The target was an acyl-CoA thioesterase from Paenibacillus, or possibly one domain of it.

Target sequence: MIENNYISEIRQTIYLHDTDSGGVVYFGNMSRFIEMGFTEWFREFVAPIKSLNSNYGIFFVVKESKQKFRKSVYYDNEISIRTELKDMKFYTLTFLTEVKVKGEVHYSGETTLTPIDIHSGLPVKIPQEILNFKGK

The starting design was a 65-residue minibinder: SNYVYVKLVISDAKDPSKQVLRVEDPRMTREEAEKLIDEALEILKEAQKKYGPTWELNVEIKAVN

This is the structural model for those sequences.
Amino acid sequence: MIENNYISEIRQTIYLHDTDSGGVVYFGNMSRFIEMGFTEWFREFVAPIKSLNSNYGIFFVVKESKQKFRKSVYYDNEISIRTELKDMKFYTLTFLTEVKVKGEVHYSGETTLTPIDIHSGLPVKIPQEILNFKGK
Amino acid sequence: SNYVYVKLVISDAKDPSKQVLRVEDPRMTREEAEKLIDEALEILKEAQKKYGPTWELNVEIKAVN
Repeated sequence: MIENNYISEIRQTIYLHDTDSGGVVYFGNMSRFIEMGFTEWFREFVAPIKSLNSNYGIFFVVKESKQKFRKSVYYDNEISIRTELKDMKFYTLTFLTEVKVKGEVHYSGETTLTPIDIHSGLPVKIPQEILNFKGK
Repeated sequence: SNYVYVKLVISDAKDPSKQVLRVEDPRMTREEAEKLIDEALEILKEAQKKYGPTWELNVEIKAVN
């Protein structure tokens, strides 16, 4: 069986403003990189999130995340942010994100998203266009 | 939601029973959680210097009503 891997990859340089006084990336900036990752994953393999939101009257929110920090990411590191869809259910999507420096995983995380109807504020089923994604 | 459940553990990946930080809080603001995690990252750095590079921080965050 051939495993079908749909992986988005972003390369990013870490700038001084991303880091604390010791040169280590703040958690909030790591969260931003994770969001960039699944945003580009949608763009590459399904559709831009903005288009999905307007077409379906929804907005994705993070329901939960599980994160593992192994090694710090420092000012002036070159990182790759690799994102793939790990799991898809009727109401949630779970992405796996890895942040690598020189090929070594410094951070890994799972982020679970759910779509919310912008009018009702309630969770809705994942749009069929996304459910039809075949690389799962 | 502006509030989250948070769980943090700093442990040795080779022997997870060895821990220097364990925090579980059923409800805090996202801002409080971010500050707590950044503090935990500093503790991780010190643990790695003192005990070795296999130490890691595991974080679980869930939105709560």

The site ran along a target strand, Val62 to Phe69, and included Phe27 on a helix and the loop residues Asp20, Val24, Arg70 and Ser72. The binder's third strand paired with the target strand, while its first helix covered target Phe27 and Phe69. All structures and verdicts on binding here were computed, and none was measured.

## Mutant 1

Ile37→Leu, Leu57→Arg and Glu60→Tyr were made in the starting design. Binder Ile37 had rested on target Phe27 and Leu57 on Phe69, while Glu60 lay against Lys66, near the like charge of Glu64.

The result was expected to be a much weaker binder and was dropped. Tyr60 hydrogen-bonded to target Glu64, but Leu37 left Phe27, and binder Val59 and Asp38 lost their packing on Phe69 and Tyr26. Placing charged Arg57 against Phe69 may also have been costly.

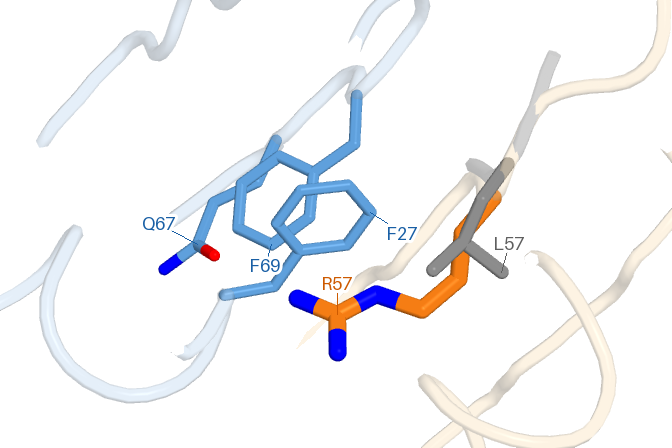
Leu57→Arg, with the old side chain gray, the new one orange, and target Phe27, Gln67 and Phe69 blue. Only one of the repeated predictions is pictured each time, with dashes for its possible hydrogen bonds; a bond that most other predictions lack is treated as absent in the text.

## Mutant 2

Ile37→Thr changed a helix residue touching target Phe27, and Asn58→Asp a strand residue hydrogen-bonded to target Lys68.

Expected to be a stronger binder, this mutant became the current lead. Thr37 stayed on Phe27, and Asp58 lay against Lys68 in a salt bridge. The charge pair probably helped, though the mutations were not tested separately.

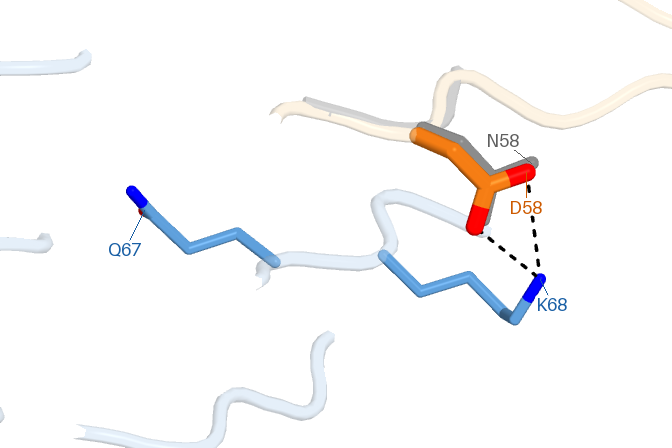
Asn58→Asp beside target Gln67 and Lys68.

## Mutant 3

Glu42→Asp shortened an acidic helix residue that sat near target Asp20.

Predicted binding was about the same, and the current lead stayed. Asp42 still placed a negative charge near Asp20, so any repulsion presumably remained.

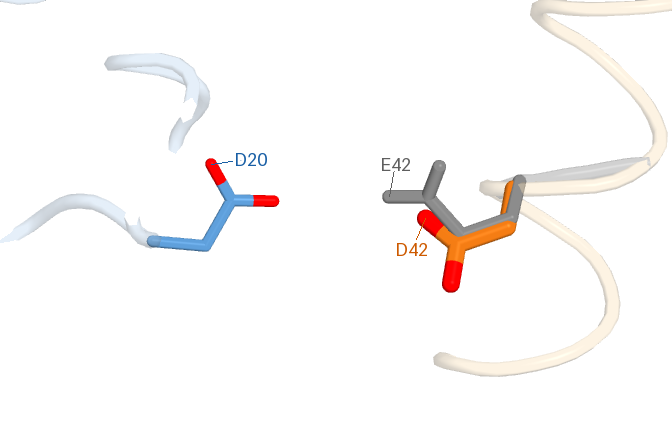
Glu42→Asp near target Asp20.

## Mutant 4

Leu57→Phe altered a strand residue that met target Phe69 through both backbone hydrogen bonding and packing.

The mutant was expected to be a weaker binder and was set aside. Phe57 kept both interactions, and binder Val59 gained packing on target Gln67, so the contacts did not explain the decline. A rigid ring may have fitted less comfortably than leucine.

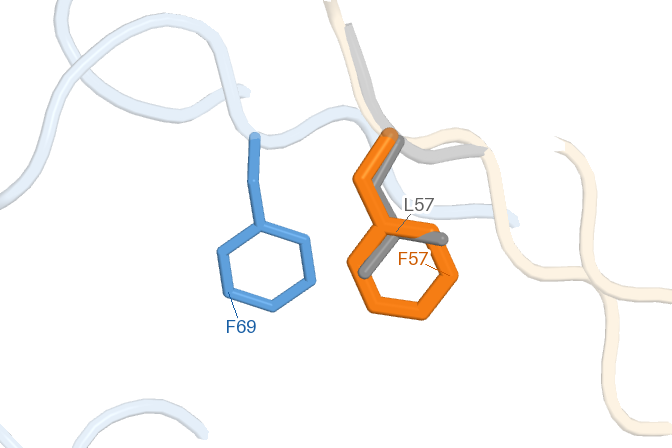
Leu57→Phe beside target Phe69.

## Mutant 5

Val59→Trp enlarged a strand residue that paired with the backbone of target Gln67 and leaned on Phe69.

A much weaker binder was expected, and valine was retained. The mutant could not be placed reliably on the target. The indole was plausibly too large for the space beside the paired strands.

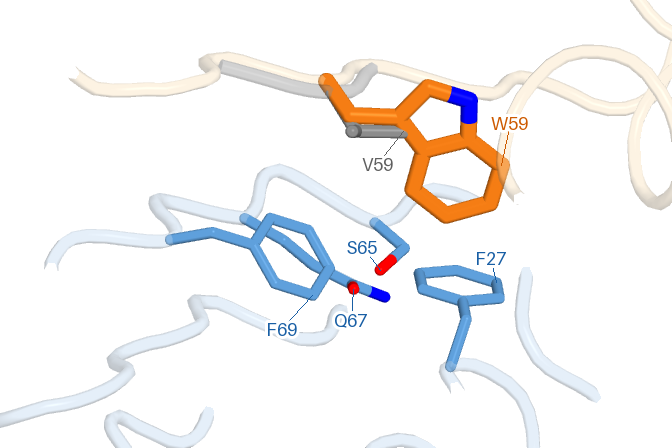
Val59→Trp with target Phe27, Ser65, Gln67 and Phe69.

## Mutant 6

Leu57→His put an imidazole where the binder's leucine had rested against target Phe69.

This was expected to be a far weaker binder and was discarded. No dependable bound arrangement emerged. Histidine is more polar than leucine and probably made a poor partner for the hydrophobic phenyl ring.

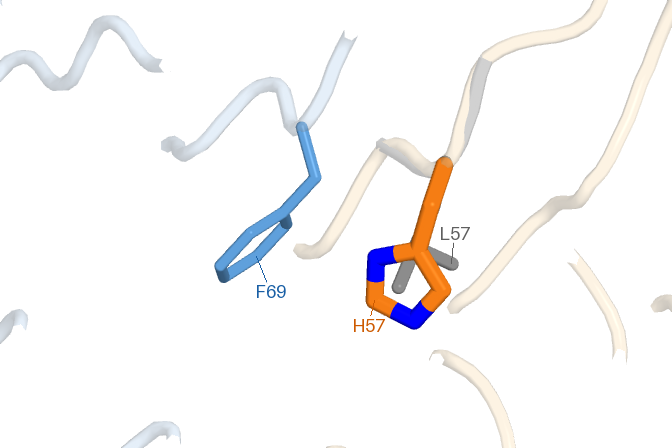
Leu57→His beside target Phe69.

## Mutant 7

Leu41→Ala, Leu44→Ile and Lys45→Leu all lay in the binder's first helix. Both leucines had touched target Phe69, while Lys45 only grazed Val24 and Ser72.

Together they were expected to give a weaker binder, so none was kept. Ala41 touched Phe27 instead, Ile44 had no lasting contact, and Leu45 remained peripheral. Binder Glu34 lost its packing on Phe27, and Asp38 its hydrogen bond to that residue's backbone. Uncovering Phe69 was a likely cost.

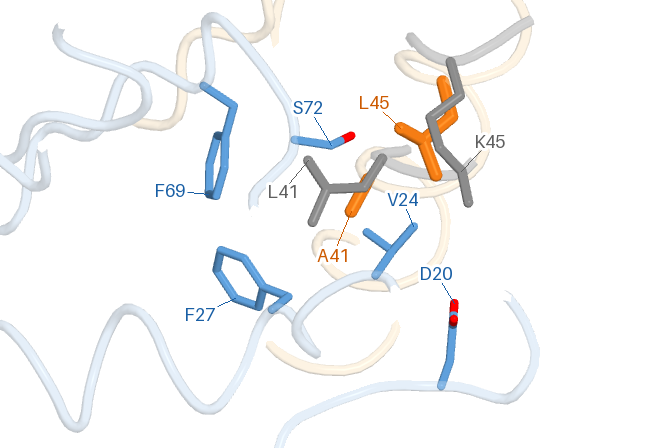
Leu41→Ala and Lys45→Leu with target Val24, Phe27, Phe69 and Ser72.

## Mutant 8

Glu60→His replaced the strand glutamate that lay on target Lys66, close to target Glu64.

The mutant was expected to be a stronger binder and took over as the current lead. His60 hydrogen-bonded to Glu64 and nestled against both Glu64 and Lys66. The gain likely came from exchanging charge repulsion for a favorable polar contact.

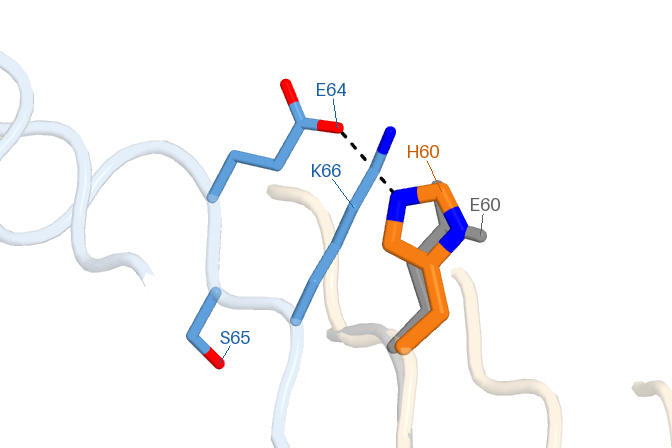
Glu60→His opposite target Glu64, Ser65 and Lys66.

## Mutant 9

Glu42→Gln and Asp58→Ile each removed a negative charge from the binder, the first near target Asp20 and the second paired with target Lys68.

The pair was expected to make a weaker binder and was not adopted. Gln42 hydrogen-bonded to Asp20, but Ile58 offered Lys68 only packing, and binder Glu56 also lost its salt bridge to that lysine. The losses at Lys68 apparently outweighed the new bond.

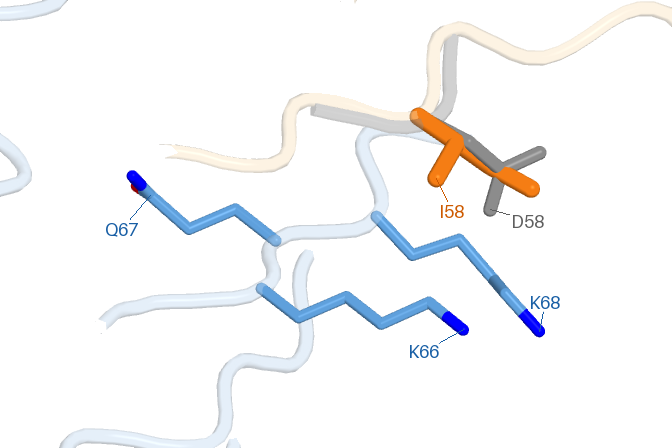
Asp58→Ile with target Lys66, Gln67 and Lys68.

## Mutant 10

Val59→Ala and Ile61→Val trimmed strand residues whose backbones paired with target Gln67 and Ser65. Val59 had also touched Phe69.

The mutant was expected to be an about equally strong binder, leaving the current lead in place. Ala59 no longer reached Phe69, but the backbone pairing survived, suggesting that it mattered more here than side-chain packing.

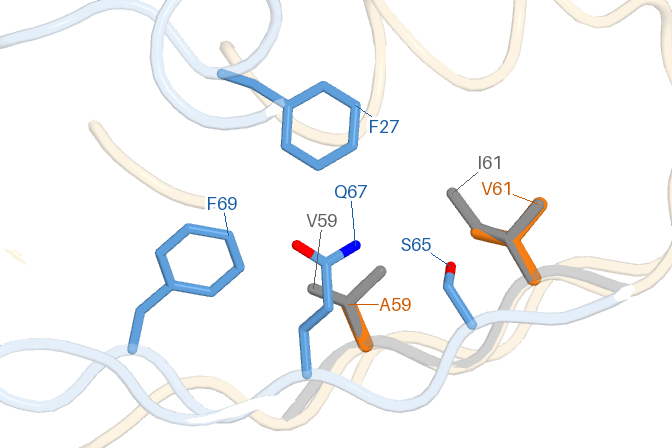
Val59→Ala and Ile61→Val with target Phe27, Ser65, Gln67 and Phe69.

## Mutant 11

Leu41→Trp in the helix and Leu57→Tyr in the strand replaced leucines that both contacted target Phe69.

The prediction was for a weaker binder, and the leucines stayed. Each new ring reached both Phe27 and Phe69, but binder Leu44 came off Phe69, Glu34 came off Phe27, and Asp38 lost its hydrogen bond there. The larger rings may have pushed the surrounding helix out of position.

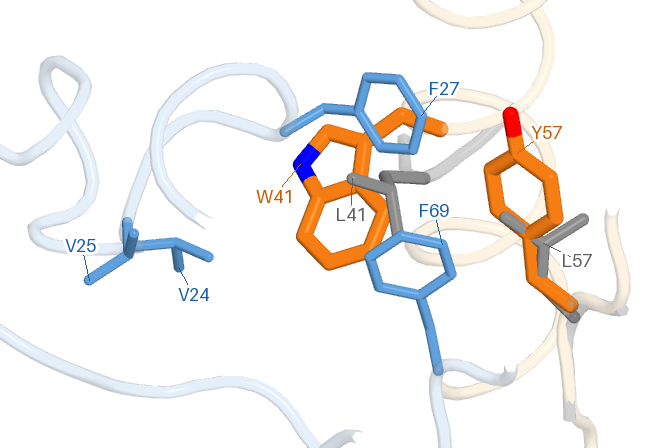
Leu57→Tyr and Leu41→Trp with target Val24, Val25, Phe27 and Phe69.

## Mutant 12

Leu41→Asp, Glu56→Met and Ile61→Leu came together. Binder Leu41 had rested on target Phe69, Glu56 had formed salt bridges with Lys68 and Arg70, and Ile61 had paired with Ser65.

This combination, expected to be a much weaker binder, was abandoned. Asp41 merely brushed Val24, Met56 kept only packing on Arg70, and binder Asp58 stopped packing against Lys68. Leu61 preserved the backbone pairing. Lost hydrophobic cover and lost charge pairs could both have contributed.

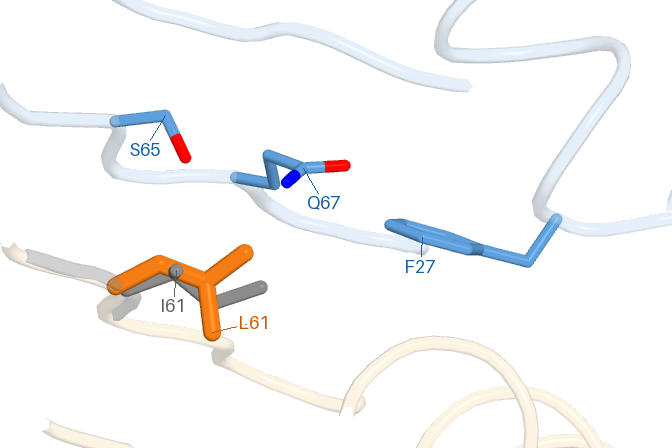
Ile61→Leu with target Phe27, Ser65 and Gln67.

## Mutant 13

Ala63→Leu enlarged a residue late in the binder's strand that touched target Lys63 and paired with its backbone.

Expected binding hardly changed, and the mutation was not taken up. Leu63 made the same contacts as alanine, so the extra carbons seemed to add little.

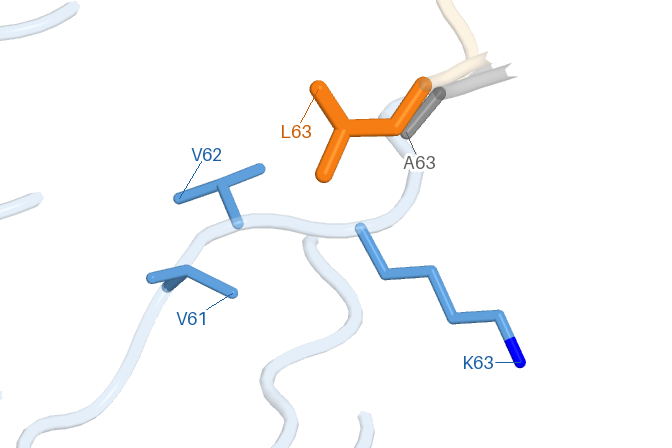
Ala63→Leu beside target Val61, Val62 and Lys63.

## Mutant 14

Asp58→Asn restored the original amide opposite target Lys68, and Lys62→His changed a strand residue lying against target Glu64.

This mutant was expected to be a weaker binder than the current lead, which stood. Asn58 made a hydrogen bond in place of the salt bridge, His62 still touched Glu64, and binder Ala63 lost its packing on Lys63. This fitted a preference for an acid at position 58, although removing a positive charge near Glu64 could also have mattered.

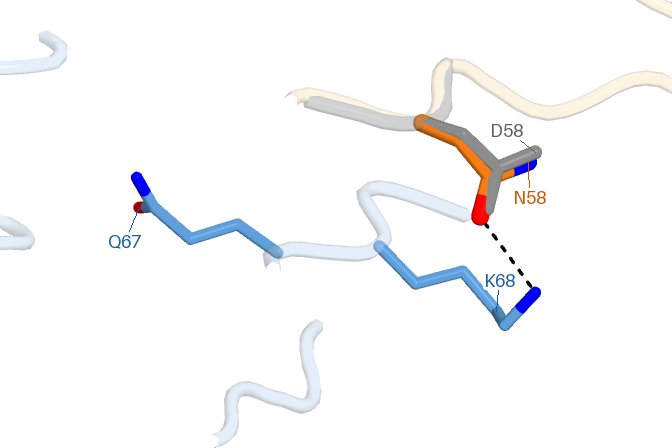
Asp58→Asn beside target Gln67 and Lys68.

## Mutant 15

The mutations were Glu34→Ser, Glu56→Arg and Val59→Tyr. Binder Glu34 had touched target Phe27, Glu56 had bridged Lys68 and Arg70, and Val59 had met Gln67 and Phe69.

They were expected to yield a far weaker binder and were dropped. The binder had no well-defined position on the target. An arginine facing positive residues and a bulky ring at position 59 were both plausible causes.

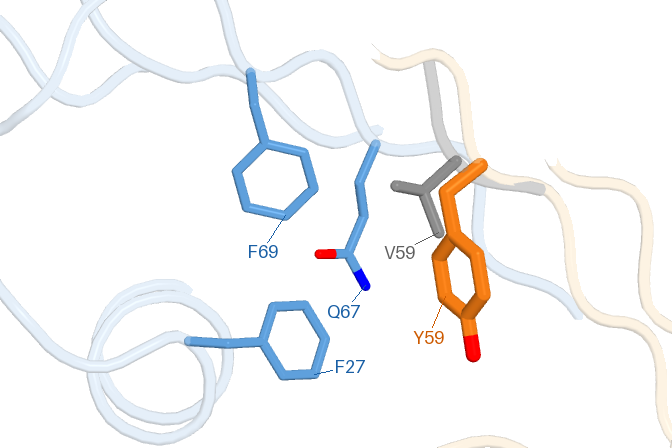
Val59→Tyr with target Phe27, Gln67 and Phe69.

## Mutant 16

Asp38→Glu and Ile43→Thr in the helix accompanied Ala63→Leu in the strand. Binder Asp38 had touched target Phe27 and hydrogen-bonded to its backbone, Ile43 had no regular target partner, and Ala63 had paired with Lys63.

A stronger binder was expected, and this mutant became the current lead. Glu38 touched Phe27 without the hydrogen bond, Thr43 stayed off the interface, and Leu63 kept alanine's contacts. These contacts did not account for the gain. Since Ala63→Leu alone had been neutral, the helix mutations or the combination probably mattered.

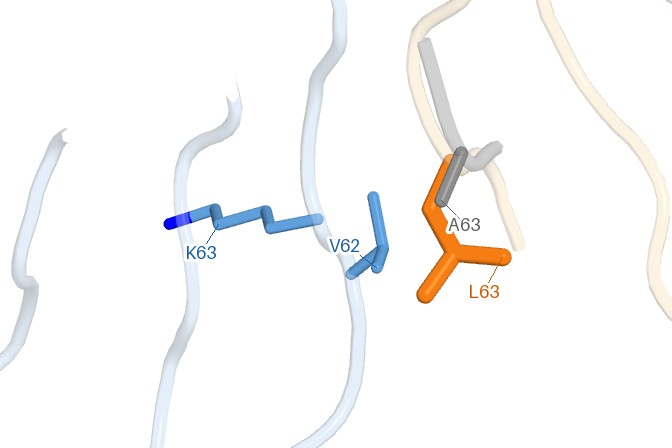
Ala63→Leu beside target Val62 and Lys63.

## Mutant 17

Trp55→Asp changed a strand residue that had only glancing contact with target Arg70.

The mutant was expected to be a much weaker binder, so tryptophan remained. No reliable complex was obtained, which the loss of so slight a contact could hardly explain. Trp55 may have supported the binder's own fold, and aspartate is generally a poor strand former.

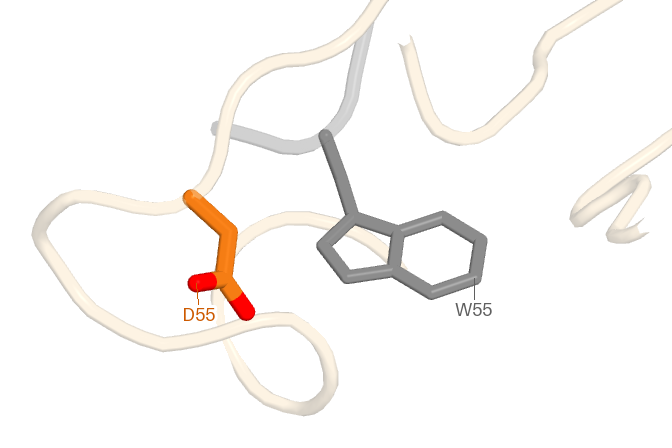
Trp55→Asp laid onto the current lead's pose, with no target residue near enough to draw.

## Mutant 18

Leu63→Phe introduced a ring where the binder touched and paired with target Lys63.

Neither a stronger nor a weaker binder was expected, and leucine was kept. Phe63 additionally reached target Val62, while binder Glu34 and Glu56 lost packing on Phe27 and Arg70, respectively. The changes may have offset each other.

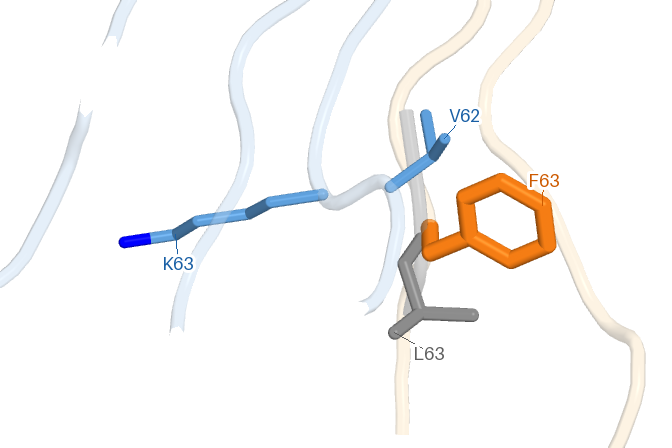
Leu63→Phe beside target Val62 and Lys63.

## Mutant 19

Asp58→Thr and Val59→Trp altered neighbors on the binder's strand. Asp58 had formed a salt bridge with target Lys68, and Val59 had paired with Gln67 and touched Phe69.

The outcome was expected to be a far weaker binder, and neither mutation was retained. Thr58 touched Lys68 without the charge pair. Trp59 kept the backbone pairing and contacted Phe27, Gln67 and Phe69. Given the result for Val59→Trp alone, those added contacts more likely reflected crowding than a good fit.

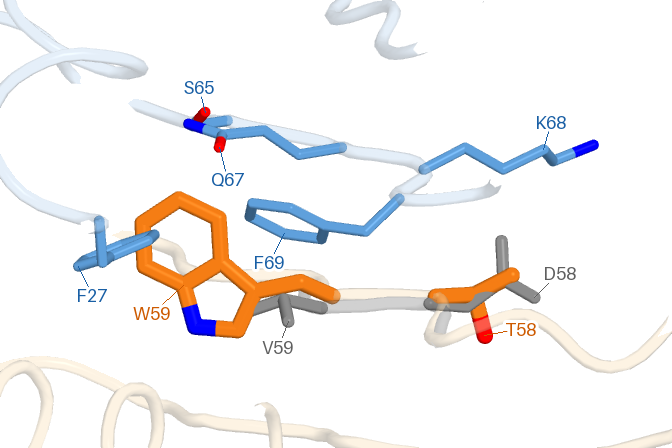
Val59→Trp and Asp58→Thr with target Phe27, Gln67, Lys68 and Phe69.

## The final design

The best design was mutant 16, expected to be a much stronger binder than the start, with a confidently predicted interface. It carried Ile37→Thr, Asp38→Glu, Ile43→Thr, Asn58→Asp, Glu60→His and Ala63→Leu.

Final sequence: SNYVYVKLVISDAKDPSKQVLRVEDPRMTREEAEKLTEEALETLKEAQKKYGPTWELDVHIKLVN

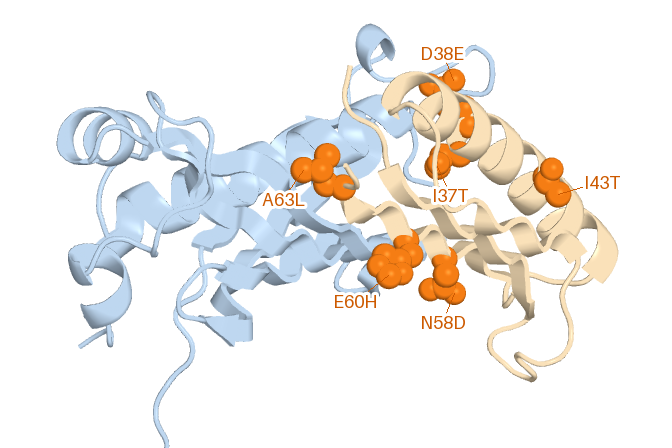
The final complex, with the target pale blue, the binder pale orange, and side chains that differ from the start as orange spheres.

The predictions favored a binder strand whose positions 57, 59, 61 and 63 paired with the backbone of target Phe69, Gln67, Ser65 and Lys63. Its other face did best when it complemented the target's charges, with acids at 56 and 58 toward Lys68 and Arg70, and histidine rather than glutamate at 60 beside Glu64. The final design also placed binder Lys62 against Glu64 and Lys45 in a salt bridge with Asp20.

Around target Phe69, the predictions favored leucines at binder positions 41, 44 and 57 and a small side chain at 59, while Glu34, Thr37, Glu38 and Leu41 covered target Phe27. Position 63 accepted alanine, leucine or phenylalanine. The changes to avoid were aromatic rings at 57 or 59, polar or charged groups against Phe69, loss of the acids facing Lys68, and an aspartate in place of Trp55.